# Reading a minibinder's interface with an EthD family reductase, swap by swap

The target, an EthD family reductase from bacteria: MIRVSVLYPASEGKKFDVDYYKNKHMKLATERLKPFGLIRTEVDKGVAGGTPGAAAPYVAACHFYFNAIADFQKGMGTHGKELIADIPNYTNIQPQIQISEIIG

The starting design, a 93-residue minibinder: SNNMTPEEEAAEAEYDRLFELYAKDGDKELKAALKKLQAQAEKYKDESPAVAQLLEQVNEALEKGEYGYFIIFMMSNTPMVNAVLARLAKKNQ

Co-folded model of the target and the binder:
């Protein structure tokens, strides 16, 4: 099982519309990727950093779960442009992506 | 705080432009932008492993005509891509 993490770094002067992200973008992404073996999604709002009083390094994140990287790649090959084109509707933050194997 | 250098600002703008070209106007305009980036990166590939890495991805995208993979590469390597774009912007001063 793999996890695709999309992280939005906190940055001064940037915006992030959590309601659109949760209720529009992530619903769209789930609907488009489900036929490609999407297992589940998680949508996160940043709360804090790792030290007392620290701000969250990421204002928001999501996670997509698949059995294999190839399933994600096929879904993005079919719907990636639409999903990427929707990003400016909720943020001007440059997202960062990591794909992880779940080993525990 | 607004601590970016002019080169870092130009890099962020170019990163955003490449992303927008893919999202809105499709592959023709992105191909042209990648050919310009290719020419710039080729000049400095021997000076920086990061420039060479970006150039390899640009070459693959142009060769295969698969620009979505390049955008995923950018999003997977955002700090390195911005650093390379800033270096290339400084070299054009």

The site on the target includes a helical face around Lys81, Ile84 and Ala85, a loop and strand running from Gln94 to Ile97, and another loop bearing Glu12 and Lys14. All structures and binding effects here are computed rather than measured, and they may be mistaken.

Swaps are always in the binder. Each variant is built on, and compared with, the best design so far, called the reference.

## S1P, E12V and D16N

Binder Ser1 grazes target Glu12, binder Glu12 forms a salt bridge with target Lys14, and binder Asp16 hydrogen-bonds to target Gln94. What happens when all three change?

Prediction: Computed affinity falls sharply, and no reliable pose emerges. Valine cannot pair with a lysine's charge, a plausible cause, though the other swaps may contribute.

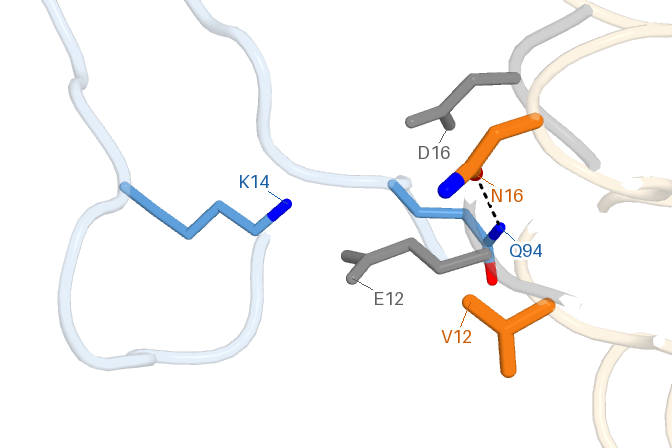
D16N and E12V near target Lys14 and Gln94, with old side chains gray, new ones orange and target residues blue. In every panel, a dashed line is a polar contact in that particular model; the description keeps to bonds found in a majority of the models.

## M75N and S76D

Binder Met75 packs against target Ile84, Pro95 and Ile97, and pairs backbone to backbone with Ile97, which binder Ser76 just brushes. How do asparagine and aspartate fare here?

Prediction: The pair is computed to be highly unfavorable, leaving the binder's placement uncertain. Polar groups probably pay to shed water against this greasy patch and get little back.

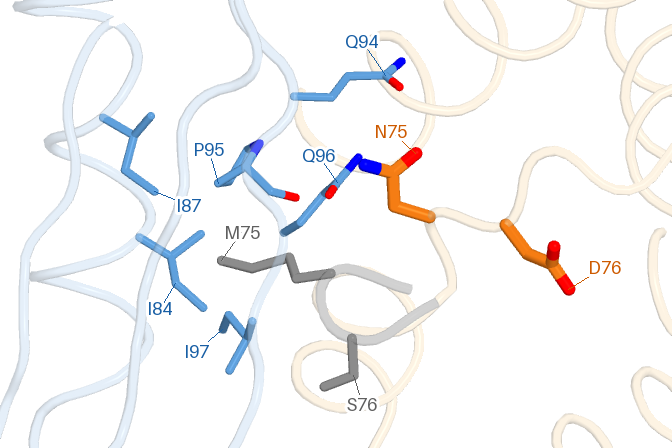
M75N and S76D overlaid on the reference pose, by target Ile84, Pro95 and Ile97.

## M75V and P79K

Binder Met75 lies in that same patch, while Pro79 rests on target Gln96. What do valine and lysine do in their places?

Prediction: They are predicted to impair binding severely, with no dependable pose. Valine is hydrophobic but may lack methionine's reach, and losing proline's rigid ring could add to the cost.

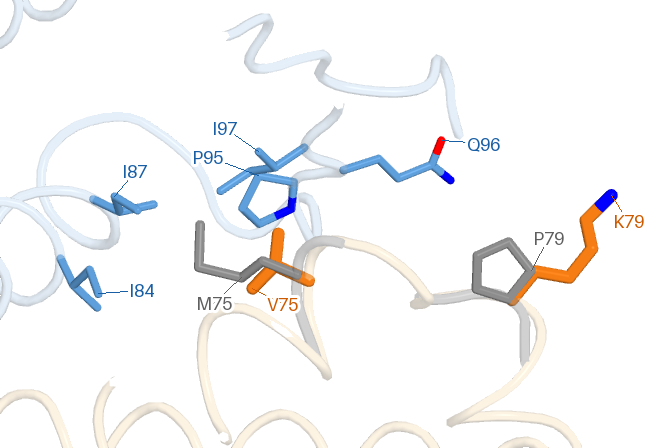
M75V and P79K overlaid on the reference pose, near target Ile84, Gln96 and Ile97.

## Y22Q and G26Q

Binder Tyr22 lies against target Lys81 and Ile84. Gly26, in a binder loop, has no lasting contact. What if both become glutamine?

Prediction: Predicted affinity drops steeply, and the complex cannot be placed with confidence. Glutamine lacks tyrosine's broad packing face, and the loop may also need glycine's flexibility.

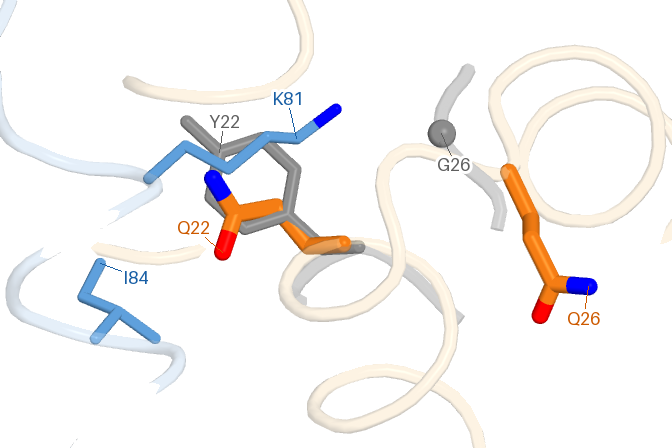
Y22Q and G26Q overlaid on the reference pose, beside target Lys81 and Ile84.

## Y69K and I72L

Binder Tyr69 makes no steady contact, and Ile72 only skims target Met76 and Ile84. What comes of lysine and leucine here?

Prediction: The swaps are predicted to be beneficial, and both enter the reference. Leu72 now packs against target Met76, while Lys69 stays clear. Leucine branches farther from the backbone than isoleucine, which may improve the fit, but neither swap is tested alone.

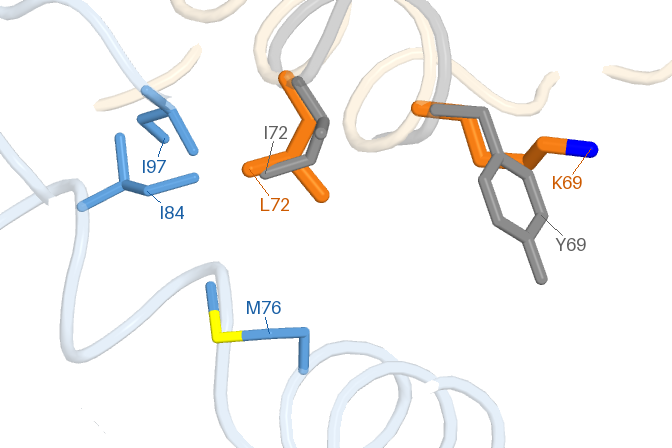
I72L and Y69K with target Met76, Ile84 and Ile97.

## E12K and N82A

Binder Glu12 pairs with target Lys14, and binder Asn82 hydrogen-bonds to target Gln94. How does the interface respond to lysine and alanine?

Prediction: This variant is predicted to be strongly deleterious and yields no trustworthy pose. Lysine would bring like charges together, and alanine has no side-chain group to bond with Gln94. Either could be responsible.

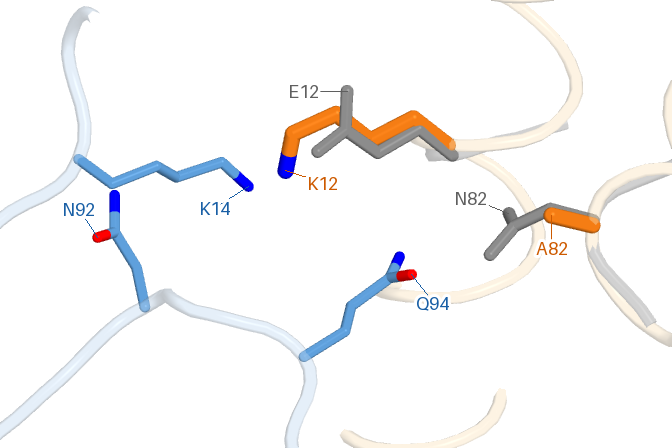
E12K and N82A overlaid on the reference pose, near target Lys14 and Gln94.

## E12A, D16E and T78P

Binder Glu12 and Asp16 engage target Lys14 and Gln94, respectively. Binder Thr78 packs on Gln94 and hydrogen-bonds to the backbone of target Pro95. What follows from changing this trio?

Prediction: Modelled affinity falls a long way. Ala12 loses contact, Glu16 only grazes Gln94, and Pro78 leans on target Gln96, which binder Pro79 no longer packs against. Losing the salt bridge and hydrogen bonds together likely explains the drop.

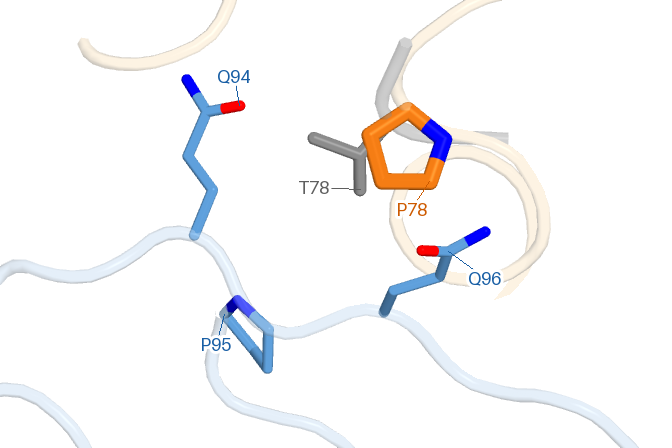
T78P beside target Gln94, Pro95 and Gln96.

## E12Q, Y15V and L72F

Binder Glu12 pairs with target Lys14, Tyr15 rests on target Gln94, and Leu72 meets target Met76. How do glutamine, valine and phenylalanine compare?

Prediction: The combination is predicted to be very harmful, and no convincing pose is found. Glutamine removes a charge, valine offers less surface, and phenylalanine may crowd its neighbors. These effects cannot be separated.

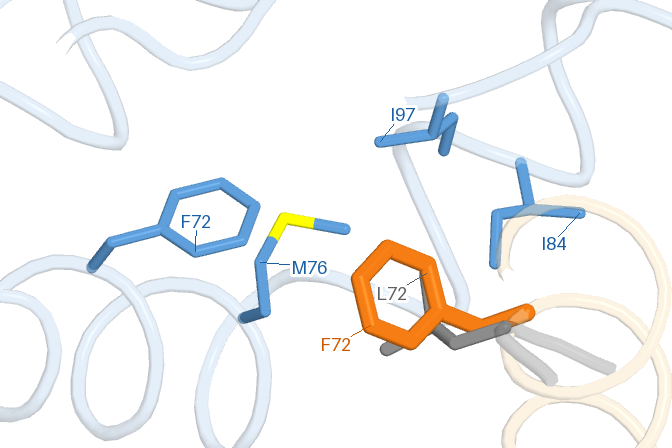
L72F with target Phe72, Met76, Ile84 and Ile97.

## D16N and L18I

Binder Asp16 hydrogen-bonds to target Gln94, while Leu18 has no stable contact. What is the effect of asparagine and isoleucine?

Prediction: The swaps are predicted to be neutral, and the reference stays as it is. Asn16 keeps the hydrogen bond, and Ile18 stays off the target. Position 16 apparently can do its job without a negative charge.

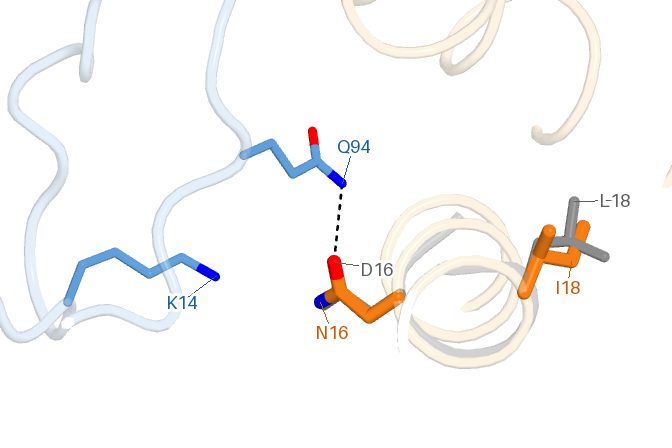
D16N and L18I with target Lys14 and Gln94.

## E12H and D16A

Binder Glu12 and Asp16 hold target Lys14 and Gln94 through a salt bridge and a hydrogen bond. What changes with histidine and alanine?

Prediction: Predicted affinity falls. His12 merely brushes Gln94, Ala16 has no steady partner, and binder Pro79 slips off target Gln96. The missing polar links are the likely cause.

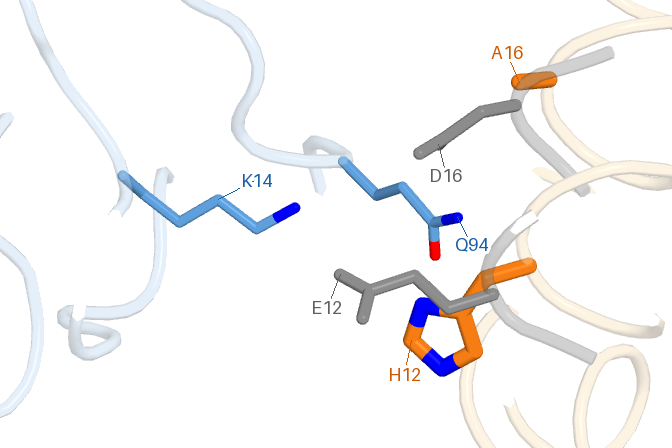
E12H and D16A near target Lys14 and Gln94.

## E20A, D25G and N92E

Binder Asp25 packs against target Lys81 and forms a salt bridge with it. Binder Glu20 and Asn92 have no regular partners on the target. Where do these three swaps lead?

Prediction: They are computed to be favorable, and all three are carried forward. None of the new residues steadily touches the target, and the Asp25 salt bridge is gone, so the contacts do not explain the gain.

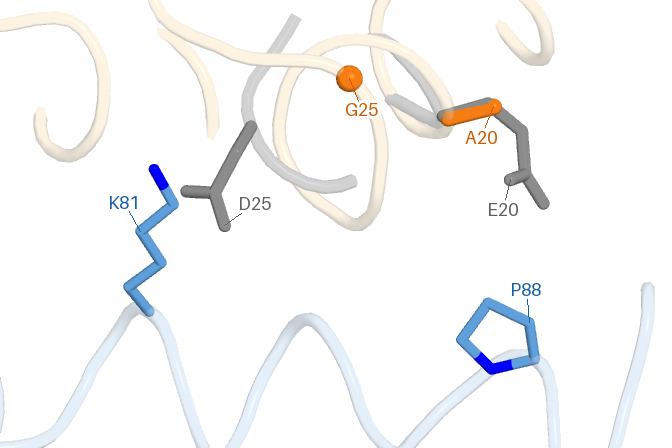
D25G and E20A with target Lys81 and Pro88.

## N2Y and Y22E

Binder Asn2 hydrogen-bonds to target Glu12, and binder Tyr22 covers target Lys81 and Ile84. What if one gains a ring and the other an acid?

Prediction: Binding is predicted to suffer badly. Tyr2 makes no lasting contact, Glu22 hardly reaches Lys81, and binder Ile71 and Met75 both lose their packing on Ile84. The ring at 22 may support that hydrophobic cluster, although N2Y could share the blame.

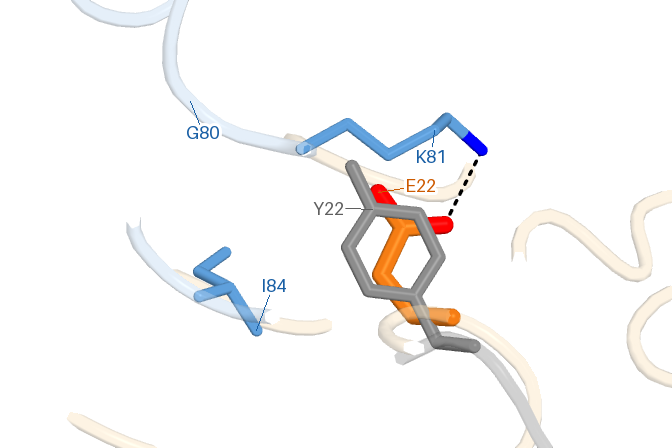
Y22E next to target Gly80, Lys81 and Ile84.

## D16Y, F19L and A23E

Binder Asp16 bonds to target Gln94, Phe19 packs against target Ile84, Ile87 and Pro88, and Ala23 sits on target Ala85. How does this remodelling of the first helix turn out?

Prediction: It is computed to be very unfavorable, with no well-defined pose. Tyrosine and glutamate may be too bulky for their spots, and leucine's part is unclear.

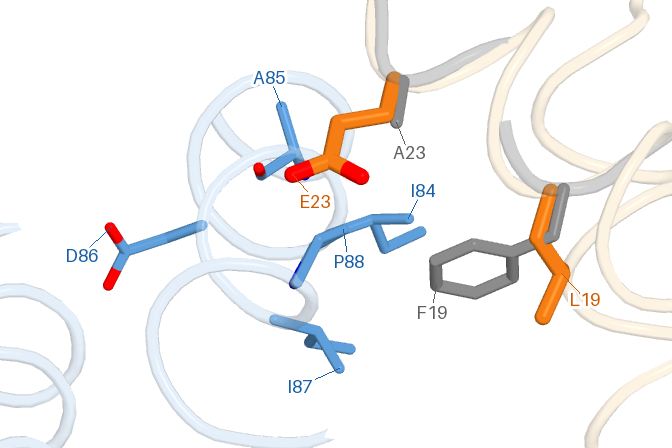
F19L and A23E overlaid on the reference pose, by target Ile84, Ala85, Ile87 and Pro88.

## Y22L and I71V

Binder Tyr22 and Ile71 both contact target Ile84, and Tyr22 also lies along target Lys81. What do smaller hydrophobic residues do?

Prediction: Expected affinity plunges. Val71 still packs on Ile84, but Leu22 only skims Lys81, and binder Phe19 loses target Pro88. Hydrophobicity alone seems insufficient at 22, where the ring's size and shape probably matter.

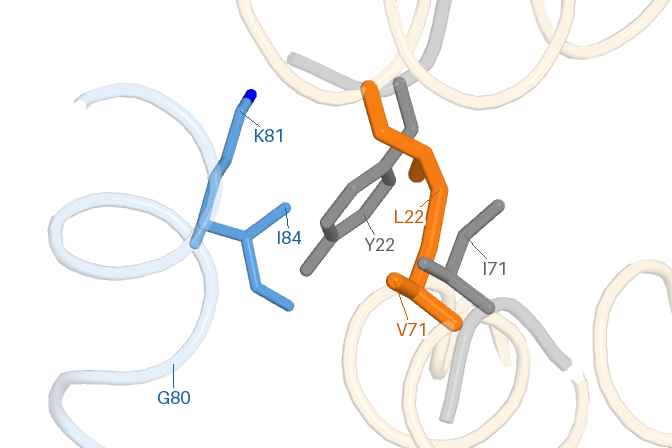
Y22L and I71V with target Gly80, Lys81 and Ile84.

## Y15T and Y22E

Binder Tyr15 packs on target Gln94, and Tyr22 on target Lys81 and Ile84. How does the design fare with threonine and glutamate instead?

Prediction: The pair is predicted to be highly deleterious. Glu22 gains a salt bridge to Lys81, but Thr15 scarcely meets Gln94. Binder Asp16 leaves Gln94 and takes over target Lys14 from binder Glu12, while binder Phe19 moves from Ile84 to Gln94 and Pro95. The new charge pairs apparently cannot make up for the lost aromatic packing.

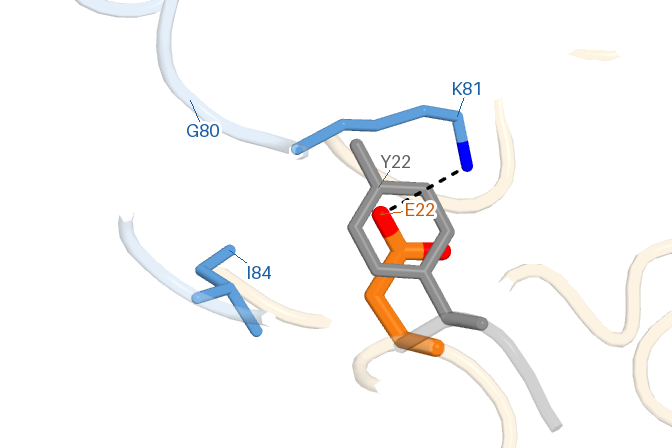
Y22E alongside target Gly80, Lys81 and Ile84.

## N2S, D16R and L72K

Binder Asn2 and Asp16 hydrogen-bond to target Glu12 and Gln94, respectively, and Leu72 now packs on target Met76 and Ile84. What do a serine and two positive charges bring?

Prediction: They are predicted to impair binding greatly, and the pose is unresolved. Arg16 might repel target Lys14, while Lys72 would put a charge among hydrophobic side chains.

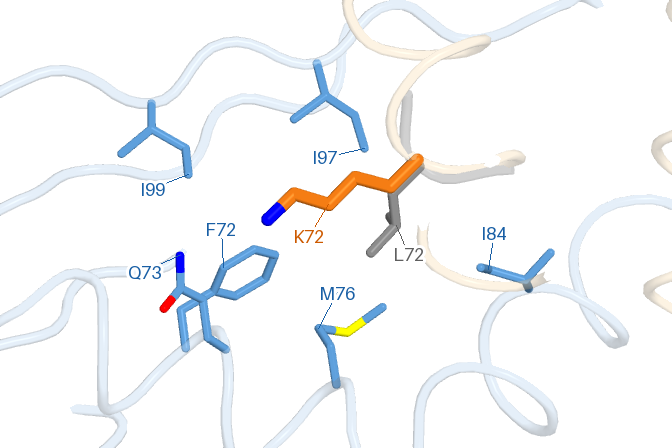
L72K overlaid on the reference pose, near target Phe72, Met76, Ile84 and Ile97.

## D16N and F19M

Binder Asp16 bonds to target Gln94, and Phe19 lies across target Ile84, Ile87 and Pro88. What results from asparagine and methionine?

Prediction: Predicted affinity rises, and this becomes the reference. Asn16 retains its bond, while Met19 only brushes Ile84. Binder Tyr22 gains a backbone hydrogen bond with target Lys81, Ala23 reaches Ile84, and Lys24 packs on target Ala85, though binder Ile71 lets go of Ile84.

Flexible methionine may let the end of the helix settle closer. The earlier neutral prediction for a variant containing D16N points toward F19M, without isolating it.

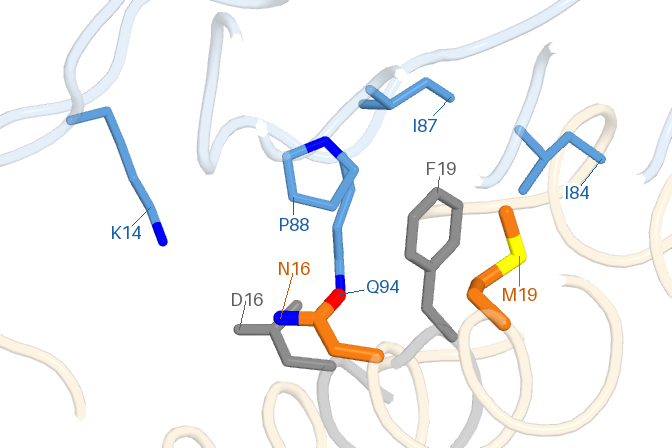
F19M and D16N with target Lys14, Ile84, Ile87, Pro88 and Gln94.

## M75V and S76V

Binder Met75 spans target Ile84, Pro95 and Ile97, and binder Ser76 lightly touches Ile97. How does a pair of valines do?

Prediction: Computed affinity drops heavily, and no credible pose appears. Both variants with Val75 behave this way, suggesting that it is too short. Adjacent valines may also destabilize the helix.

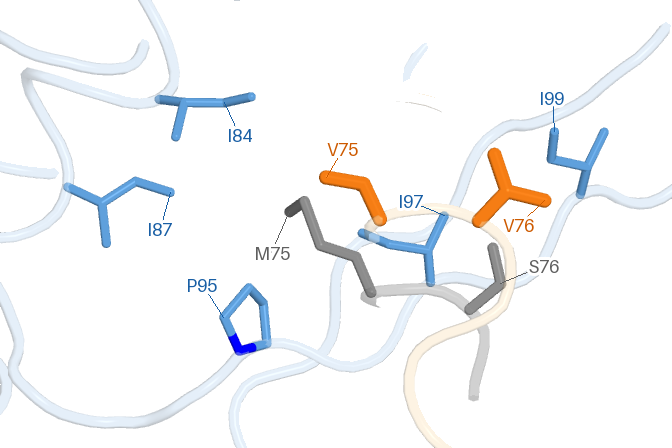
M75V and S76V overlaid on the reference pose, by target Ile84, Pro95 and Ile97.

## E12K, Y22E and M75I

Binder Glu12 pairs with target Lys14, Tyr22 holds target Lys81 and Ile84, and Met75 contacts target Ile84, Pro95 and Ile97. What happens when all are swapped?

Prediction: The set is predicted to be severely harmful, and the binder docks differently. Lys12 has no steady contact, Glu22 packs on target Gln96 and bonds to the Ile97 backbone, and Ile75 moves to target Phe72, Gln73 and Met76. Probably too little remains to hold the original orientation.

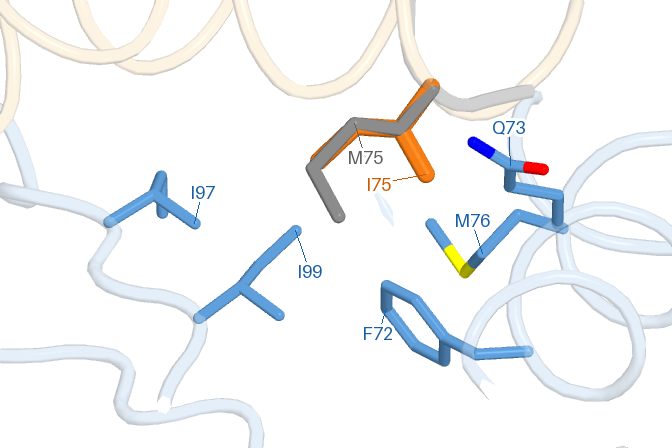
M75I with target Phe72, Gln73 and Met76, the reference binder overlaid on the variant's pose.

## The resulting design

The best design overall carries D16N, F19M, E20A, D25G, Y69K, I72L and N92E. It is predicted to bind far better than the start, with a confidently modelled interface.

Its sequence: SNNMTPEEEAAEAEYNRLMALYAKGGDKELKAALKKLQAQAEKYKDESPAVAQLLEQVNEALEKGEYGKFILFMMSNTPMVNAVLARLAKKEQ

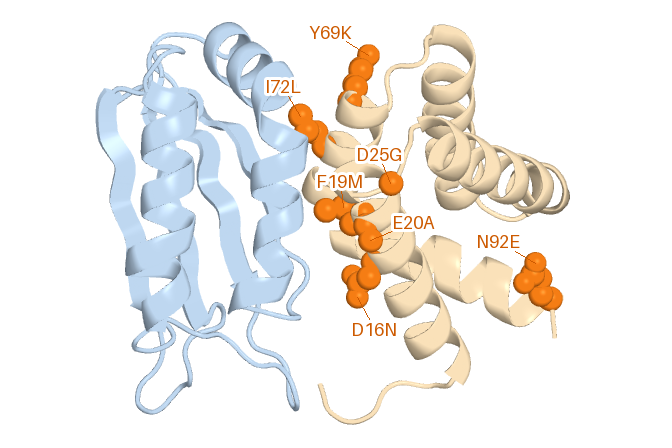
The final complex, with the target pale blue, the binder pale orange and side chains that differ from the start as orange spheres.

## What this target wants

Every variant combines swaps, so lessons about single positions are inferences.

On the hydrophobic side, the predictions favor a long, flexible methionine at binder position 75 against target Ile84, Pro95 and Ile97, a tyrosine at 22 across target Lys81 and Ile84, and a leucine at 72 against target Met76. The best design also has methionine at 19, a small alanine at 23 beside target Ile84 and Ala85, and Asp27 paired with Lys81.

On the polar side, they favor glutamate at binder position 12 for target Lys14. Around target Gln94, they favor Tyr15 for packing, asparagine or aspartate at 16 and Asn82 for hydrogen bonds. Binder Thr78 bonds to the target's Pro95 backbone and joins Pro79 against target Gln96.

The predictions argue against removing or reversing the charge at 12, giving up the rings at 15 and 22, putting polar or β-branched residues at 75, and placing bulky residues at 16 or phenylalanine or lysine at 72. A new salt bridge to target Lys81 looks like a poor trade for the packing around Ile84.